Engineer: The surface this antibody Fv covers combines a helix with neighbouring strands and loops, mixing hydrophobic and charged side chains. It belongs to the UPF0212 protein ENP88_05795 from Archaeoglobi.

The target sequence is: MPDYIVAVQVGWIVKKVKSVEDAIRIAIAEAGKKLSPDLSFVRINVGTLDCPKCGSTFKSAFLVSKTALVGLVLEMKVFNAQSKEHAERIAKREIGKRMPNIAIEVLDVKEI

The starting Fv is: VH: EVQLVESGGGLVKPGGSLKLSCTASGFLVIGYEMSWVRQTPEKRLEWVAFISAGLGDTYYPDTVKGRFTISRDNAENTLYLQMSSLKSEDTAIYYCARRGIFFMSYWGLGTTLTVSS VL: DIQMTQSPSSLSASLGGRVTITCKASQDIESFLAWYQHKPGKGPRLLIHYAKHLSPGIPSRFSGSGSGRDYSFSISNLEPEDVATYYCLQDYDGYSFGAGTKLELK

Folding the sequences together gives this model.
């Protein structure tokens, strides 16, 4: 069974920040902590946020009244999946265990 | 749109120092893994530094470790490469690169460093 | 450090032809391998990621294959704009480029 790279996007809320730059730093640190230790191999970057109705892509982060929404992209290797769709479900499940109540959107899946 | 513009290249004598800049637009440098990659006169590409997204951990190959420092200024949205103890083998075109979803996907046009007497 | 052995160092081929370039890693890199095109005066251009997947906007005449330590890159139906230097890159552990392959047309 092949291996896959799965890229997912999550929306990260950071409260009590004064800048988008600090919100991004905090979001990446907090997400990394949630994935540690079992998923410490997952690579985390800032991504874009998509509008589900219009398909427009928003900037990586928005700051309103000291609360920020940061779009994070998580790249996860999934071993020995039965299919692309199976790899997607595995990634969403494993990340979701560590990030309860956070919506997870699959951006792309590549067989490797 | 993502754009990366390198600057600060020039002619420097061996043993000298120089600081390269890369101004980014269309994204915030703190949010992405950012790299410096150089092309030597022999047309080899060499990775020389990267800085991690968010936390800002820095990484270098042995060839430049201790001589080069990658950093960023989030207020100016700019990536830097501070180079010291320059050698003739540091002569190259230096590129700033940003990781996309997969691999380094966005690159500048480069800035040229020449280390010569 | 992971060493990438790229061959050949240069090649010459006719318009409409096909060329193949190889990279061998010093260890298993689990398909964490990209192919770049580089032309003077421009930044490198990502063609192939994860050994075999075309980057967006890249024509299907570019292809990649391989796994483990052994990887290949091919261009079919060669066009004049394909004159460039091509590099493999591993990002399994740090970054290492192959030495490059200069492609010329006859």
């Amino acid at each position: 069974m092949p291996d896959y790279i799965v890229a997912v996007q999550v929306g990260w809320i950071v409260k009590k920040v004064k800048s988008v730059e600090d919100a991004i730093r905090i979001a990446i640190a907090e997400a990394g902590k949630k994935l540690s230790p079992d998923l410490s191999f997952v690579r985390i970057n800032v991504g874009t946020l998509d509008c589900p109705k219009c398909g427009s892509t928003f900037k990586s982060a928005f700051l309103v009244s000291k609360t920020a929404l940061v779009g994070l992209v998580l790249e996860m290797k999934v071993f020995n999946a039965q299919s692309k769709e199976h790899a997607e479900r595995i990634a969403k499940r494993e990340i979701g265990k560590r990030m309860p109540n956070i919506a997870i959107e699959v951006l792309d899946v590549k067989e490797i | 749109e993502v754009q990366l513009v390198e600057s600060g290249g020039g002619l420097v004598k061996p043993g000298g120092s120089l600081k390269l800049s890369c101004t980014a637009s269309g994204f915030l440098v703190i949010g992405y893994e950012m790299s410096w990659v150089r092309q030597t006169p022999e047309k080899r590409l060499e990775w020389v530094a990267f800085i991690s997204a968010g936390l800002g951990d820095t990484y270098y190959p042995d060839t430049v470790k201790g001589r080069f420092t990658i950093s960023r200024d989030n207020a100016e949205n700019t990536l830097y490469l501070q180079m010291s103890s320059l050698k003739s083998e540091d002569t190259a075109i230096y590129y700033c690169a940003r990781r996309g979803i997969f691999f380094m996907s966005y690159w500048g046009l480069g800035t040229t460093l020449t280390v010569s007497s | 450090d992971i060493q990438m052995t790229q061959s050949p160092s240069s090649l010459s081929a006719s318009l409409g032809g096909r060329v193949t370039i190889t990279c061998k890693a010093s260890q298993d890199i689990e398909s964490f391998l990209a192919w770049y095109q580089h032309k003077p005066g421009k930044g490198p251009r990502l063609l192939i990621h994860y050994a075999k997947h075309l980057s967006p906007g890249i024509p299907s005449r570019f292809s990649g294959s391989g796994s483990g330590r052994d990887y290949s890159f091919s261009i079919s139906n060669l066009e004049p704009e394909d004159v460039a230097t091509y590099y493999c890159l591993q990002d399994y552990d740090g970054y290492s480029f192959g030495a490059g392959t200069k492609l010329e047309l006859k």

Analyst: Every structure and verdict on binding here comes from computation, with no measurement behind it. Residues are numbered sequentially along each chain, not by an antibody scheme. Each variant is made from the best design so far, the incumbent, and compared with it.

Engineer: What does heavy-chain G54F do in CDR-H2?

Analyst: It is expected to hurt badly, so the starting design stays. The glycine just brushes target R25 and I28 on the helix, and with phenylalanine the Fv cannot be placed reliably. A bulky ring probably lacks room where the loop approaches the helix.

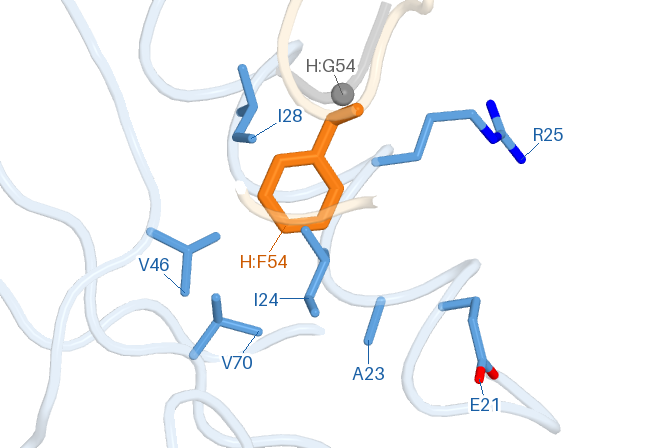
Heavy-chain G54F laid onto the earlier pose near target I24, R25 and I28, with the old residue gray, the new one orange and the target blue. Each close-up shows one of several predicted models, with close polar atoms joined by dashes; the text goes by what most predictions agree on, which may be fewer bonds.

Engineer: And heavy-chain Y32H, in CDR-H1?

Analyst: This variant is expected to be a stronger binder and becomes the incumbent. Tyrosine rests against target V46 and hydrogen-bonds to its backbone, whereas the smaller histidine only grazes target N45 and V46. The contacts don't explain the gain.

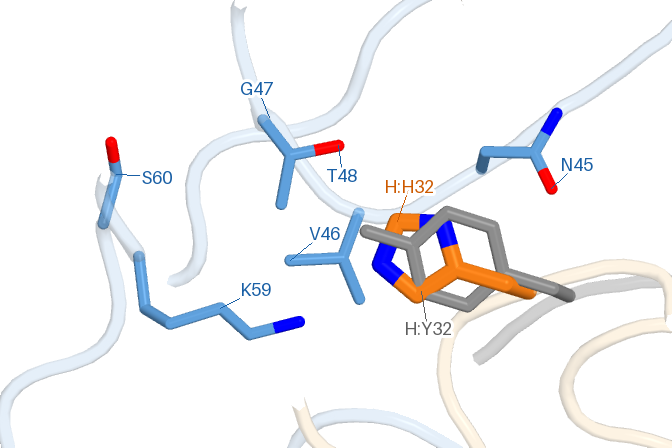
Heavy-chain Y32H beside target N45, V46 and T48.

Engineer: What about heavy-chain I30N in the same loop?

Analyst: A much weaker binder is expected, and isoleucine stays. It lies against target E21, I24 and R25, while asparagine leaves no dependable pose. Even glutamate and arginine have nonpolar stems, so this part of the helix likely suits a hydrocarbon better than a polar amide.

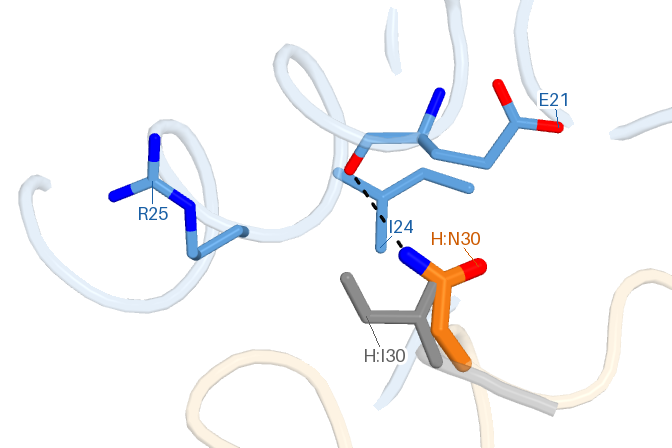
Heavy-chain I30N with target E21, I24 and R25.

Engineer: In CDR-H3, how does heavy-chain R99T fare?

Analyst: It is expected to hurt severely and is dropped. The arginine forms a salt bridge with target E75 and lies against target R43, despite their shared positive charge. With threonine, no convincing complex emerges. A short, neutral side chain presumably cannot replace either the reach or the charge.

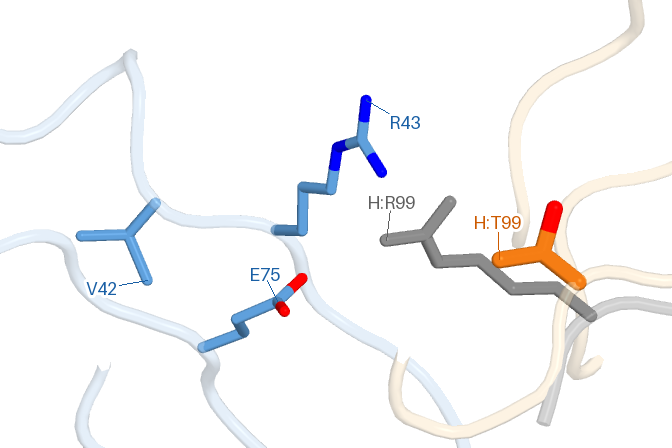
Heavy-chain R99T near target R43 and E75.

Engineer: Further along that loop, what about heavy-chain Y106F?

Analyst: Binding is expected to be about the same, so the incumbent stands. Neither ring makes a lasting target contact in this comparison, which fits the small consequence of removing the hydroxyl.

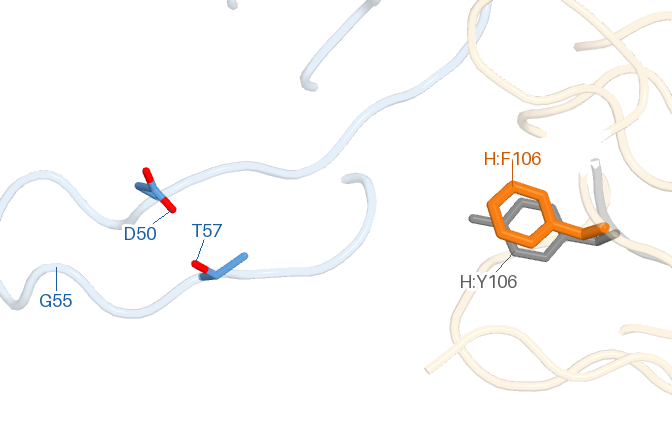
Heavy-chain Y106F with target D50, G55 and T57.

Engineer: What happens with heavy-chain R99L?

Analyst: This is expected to be a far weaker binder, and arginine remains. The Fv again has no trustworthy placement. Leucine offers hydrophobic bulk but cannot pair with target E75, suggesting that nonpolar contact near target R43 is not enough.

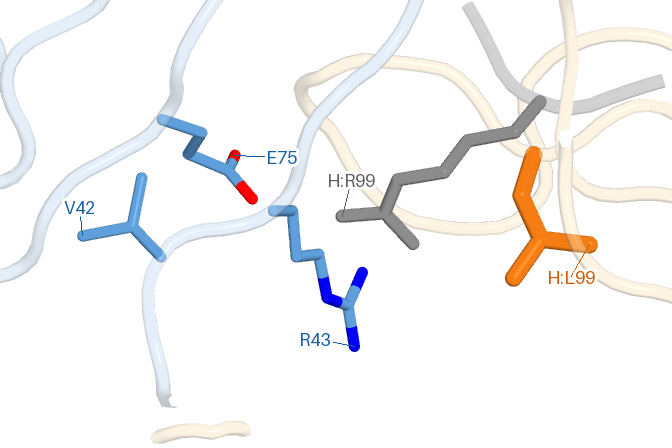
Heavy-chain R99L near target V42, R43 and E75.

Engineer: Back in CDR-H1, how about heavy-chain G31A?

Analyst: The change is expected to hurt and is not kept. Alanine preserves glycine's backbone-to-backbone hydrogen bond with target V46 and adds packing against target I24 and V46. Light-chain F32 also gains contact with target I112. These additions don't account for the loss; perhaps the methyl strains a loop shape that glycine adopts easily.

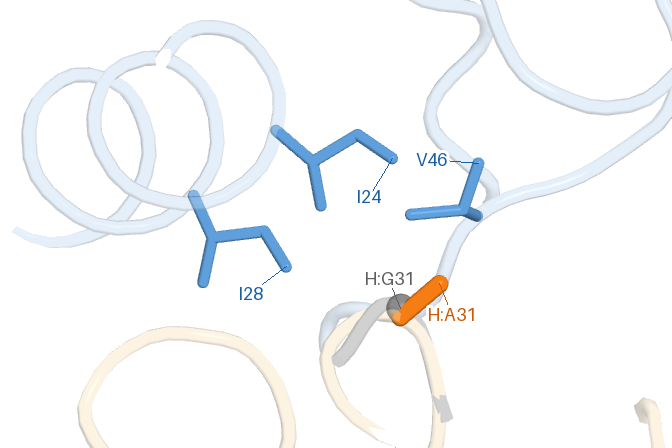
Heavy-chain G31A beside target I24, I28 and V46.

Engineer: What comes of light-chain E30I+F32Y in CDR-L1?

Analyst: Together they are expected to help, and both join heavy-chain Y32H in the incumbent. Glutamate's salt bridge with target K77 gives way to isoleucine's glancing contact with target K77 and I112. Tyrosine skims target I5, K77 and I112, as phenylalanine does in the preceding incumbent. The contacts offer no clear reason, and neither change can be credited alone.

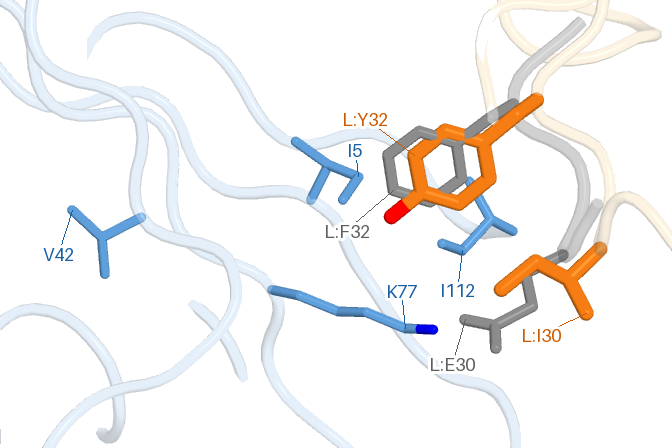
Light-chain E30I+F32Y with target I5, K77 and I112.

Engineer: And heavy-chain Y106R?

Analyst: It is expected to be a much stronger binder and takes over as incumbent. In the design it replaces, the tyrosine now hydrogen-bonds to target D50; arginine makes that a salt bridge. Heavy-chain R98 also pairs with target D50, heavy-chain H32 bonds to the backbone of target T48, and heavy-chain L28 meets target V20, although heavy-chain E33 loses a backbone hydrogen bond with target N45. Since phenylalanine makes little difference here, positive charge near the aspartate is the likely benefit.

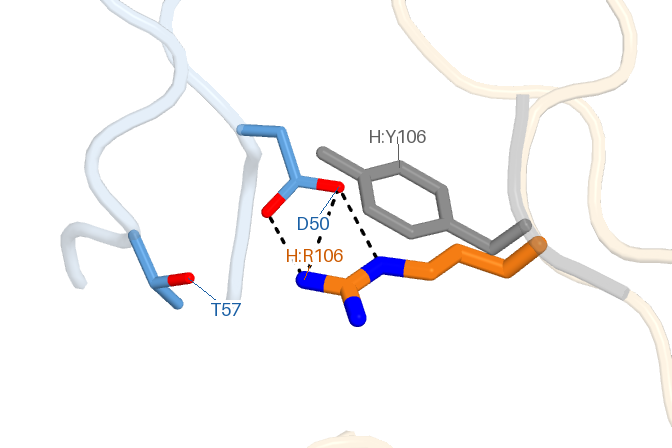
Heavy-chain Y106R beside target D50 and T57.

Engineer: How does heavy-chain A53V + light-chain Y32E compare?

Analyst: The pair is expected to be roughly neutral, so neither is adopted. In CDR-H2, valine firms up alanine's faint contact with target I28 and I44, while glutamate replaces tyrosine's light touch with a salt bridge to target K77. However, heavy-chain E33 loses its salt bridge with target R43, and heavy-chain L55 and F102 lose packing with target A29 and D108, respectively. The gains and losses may cancel.

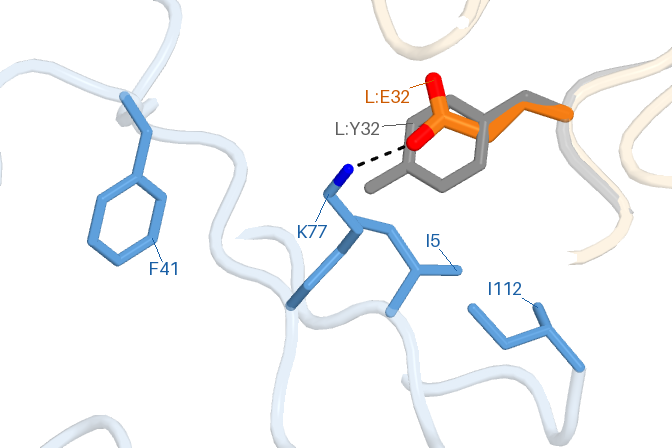
Light-chain Y32E near target I5, K77 and I112.

Engineer: What about heavy-chain G54A+F102G, spanning CDR-H2 and CDR-H3?

Analyst: That combination is expected to hurt greatly and is discarded. Alanine sits more snugly than glycine against target R25 and I28. But removing the phenylalanine ring gives up packing across target I5, A7, P52, E75, D108 and K110, leaving just the backbone hydrogen bond to E75. CDR-H1 also loses contacts with target T48 and V20. The missing ring is the likelier cause, though it is not isolated.

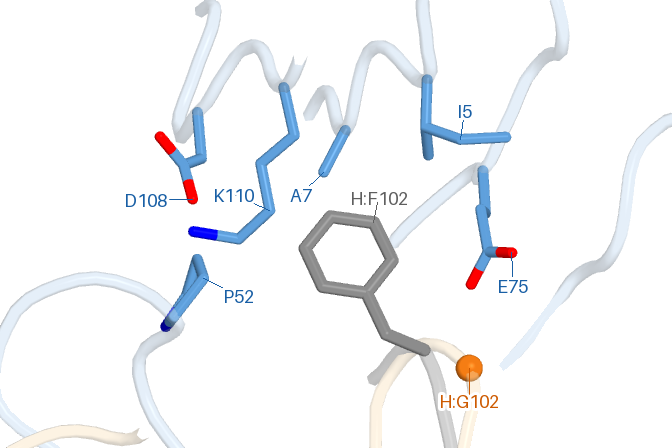
Heavy-chain F102G among target I5, A7, P52, E75, D108 and K110.

Engineer: And heavy-chain R106Y + light-chain H53N?

Analyst: A far weaker binder is expected, leaving the incumbent in place. Tyrosine gives up the salt bridge with target D50 and finds no stable contact. In CDR-L2, asparagine still leans on target K110 but lacks histidine's hydrogen bond to the backbone of target E111. CDR-H1 contacts with target T48 and V20 disappear too. Undoing the arginine could explain much of this, so asparagine's share is unclear.

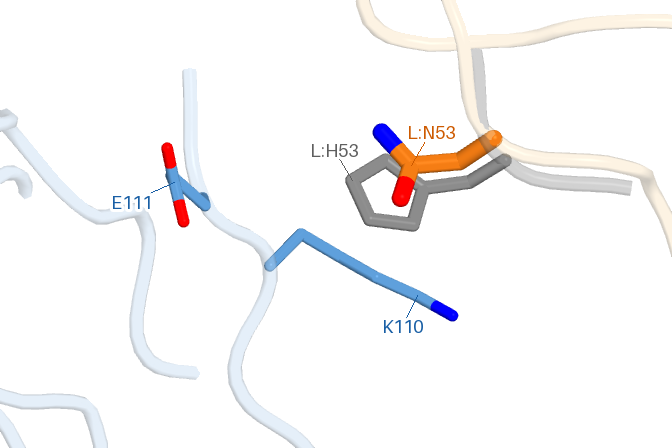
Light-chain H53N beside target K110 and E111.

Engineer: What does heavy-chain R99Y do?

Analyst: It is expected to hurt, so arginine is retained. Tyrosine packs against target R43 and E75 and hydrogen-bonds to both, but the salt bridge is gone. Heavy-chain I101 and F102 also lose packing with target N45 and E75, respectively. Its length and polar tip may explain why it costs less than threonine or leucine, and its lack of charge why it trails arginine.

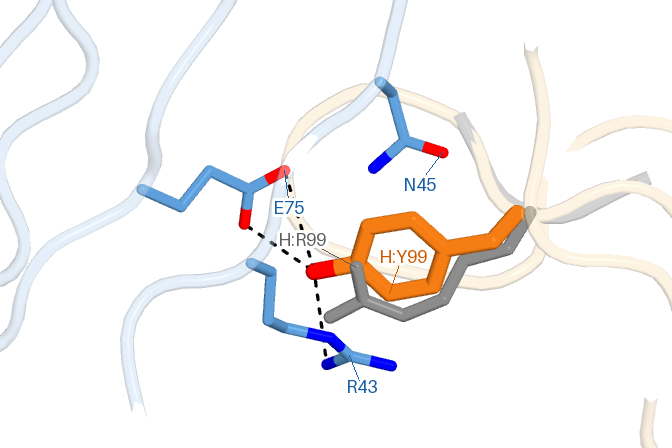
Heavy-chain R99Y with target R43, N45 and E75.

Engineer: How about light-chain S31A in CDR-L1?

Analyst: It is expected neither to help nor to hurt appreciably, and serine stays. Contact with target I112 becomes fainter with alanine, while light-chain Y95 gains a hydrogen bond to target R43. The serine hydroxyl seems dispensable.

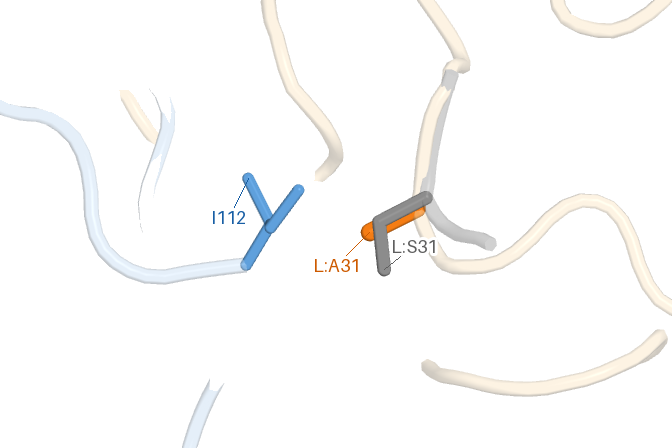
Light-chain S31A next to target I112.

Engineer: What follows from heavy-chain G54M+R106I?

Analyst: The variant is expected to be a much weaker binder and is set aside. No reliable pose remains to inspect. Methionine may crowd target R25 and I28, which glycine only brushes, and isoleucine cannot reproduce arginine's salt bridge with target D50. Either or both could be responsible.

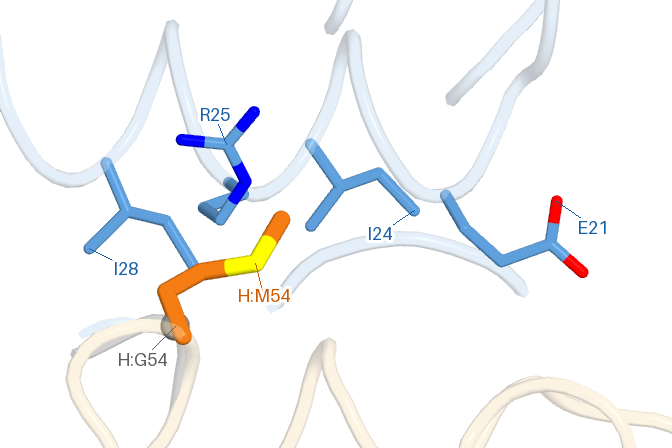
Heavy-chain G54M laid onto the earlier pose near target E21, I24, R25 and I28.

Engineer: And heavy-chain G31L?

Analyst: Leucine is expected to hurt heavily, so glycine remains. The incumbent bonds backbone to backbone with target V46 here, whereas the variant has no credible docking position. With alanine unfavorable and leucine more so, this close approach appears to leave little room for a side chain.

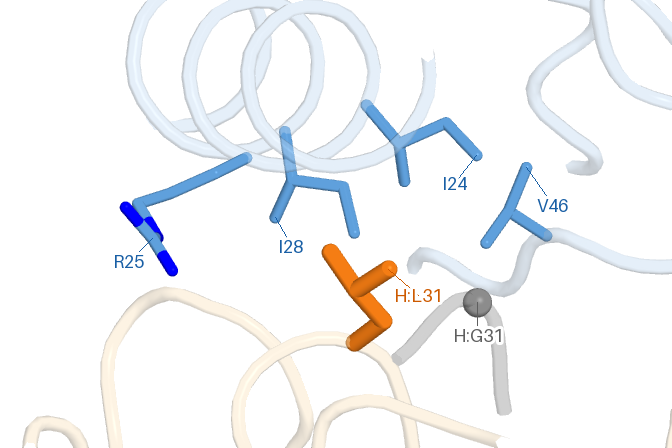
Heavy-chain G31L with target I24, R25, I28 and V46.

Engineer: Also in CDR-H1, what about heavy-chain E33N?

Analyst: It is expected to make a far weaker binder and is not carried forward. Glutamate forms a salt bridge with target R43, while asparagine holds no persistent contact. Heavy-chain F102 also loses packing with target D108, as does light-chain Y50 with target K110. The charge pair may help seat the wider interface.

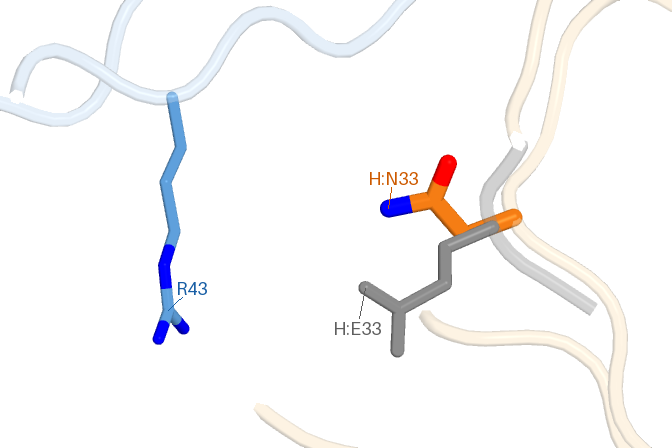
Heavy-chain E33N beside target R43.

Engineer: In CDR-L3, how does light-chain D91G+Y95V fare?

Analyst: These changes are expected to hurt, and the incumbent holds. Aspartate's salt bridge and tyrosine's slight contact, both with target R43, vanish, and neither replacement engages the target steadily. Losing the acid is a plausible cause, but the effects cannot be separated.

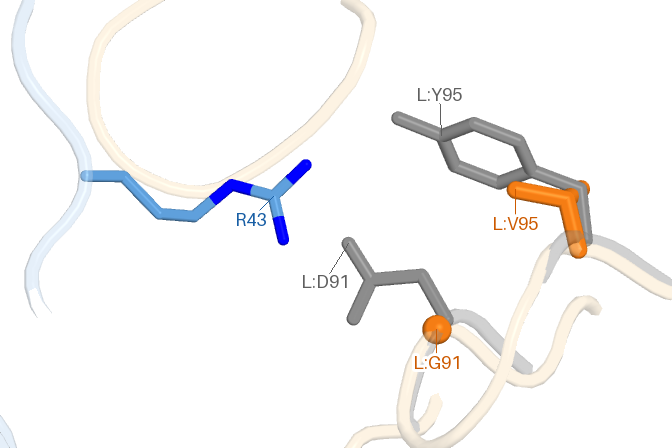
Light-chain D91G+Y95V near target R43.

Engineer: Which design comes out best overall?

Analyst: The one carrying heavy-chain Y32H+Y106R and light-chain E30I+F32Y. It is expected to be a much stronger binder than the start, and its interface is predicted with confidence.

Its sequence is: VH: EVQLVESGGGLVKPGGSLKLSCTASGFLVIGHEMSWVRQTPEKRLEWVAFISAGLGDTYYPDTVKGRFTISRDNAENTLYLQMSSLKSEDTAIYYCARRGIFFMSRWGLGTTLTVSS VL: DIQMTQSPSSLSASLGGRVTITCKASQDIISYLAWYQHKPGKGPRLLIHYAKHLSPGIPSRFSGSGSGRDYSFSISNLEPEDVATYYCLQDYDGYSFGAGTKLELK

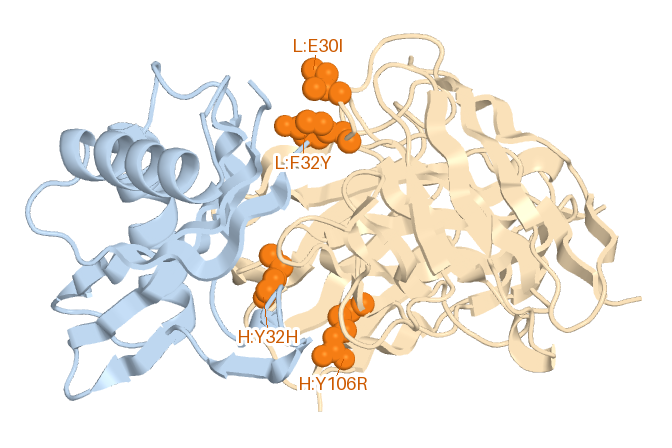
The final complex, with the target pale blue, the binder pale orange and side chains that differ from the start as orange spheres.

Engineer: So what does this target want from a binder?

Analyst: Along the strands, the predictions favor matched charges: arginine at heavy-chain 106, alongside heavy-chain R98, for target D50; arginine at heavy-chain 99 for target E75; and acids at heavy-chain 33 and probably light-chain 91 for target R43.

They also favor hydrophobic heavy-chain I30 against the helix and, on the evidence of a combined change, the broad aromatic contact of heavy-chain F102 around target I5, A7 and P52. Histidine is preferred to tyrosine at heavy-chain 32, where it ends up hydrogen-bonding to the backbone of target V46 and T48. Light-chain I30 and Y32 are supported only as a pair, while light-chain 31 accepts serine or alanine.

The changes to avoid, by these predictions, are neutralizing the partners of target R43, D50 and E75, making heavy-chain 30 polar, and adding bulk where the loops run close to the target. Heavy-chain 54 is best kept small, and heavy-chain 31 is best left as glycine.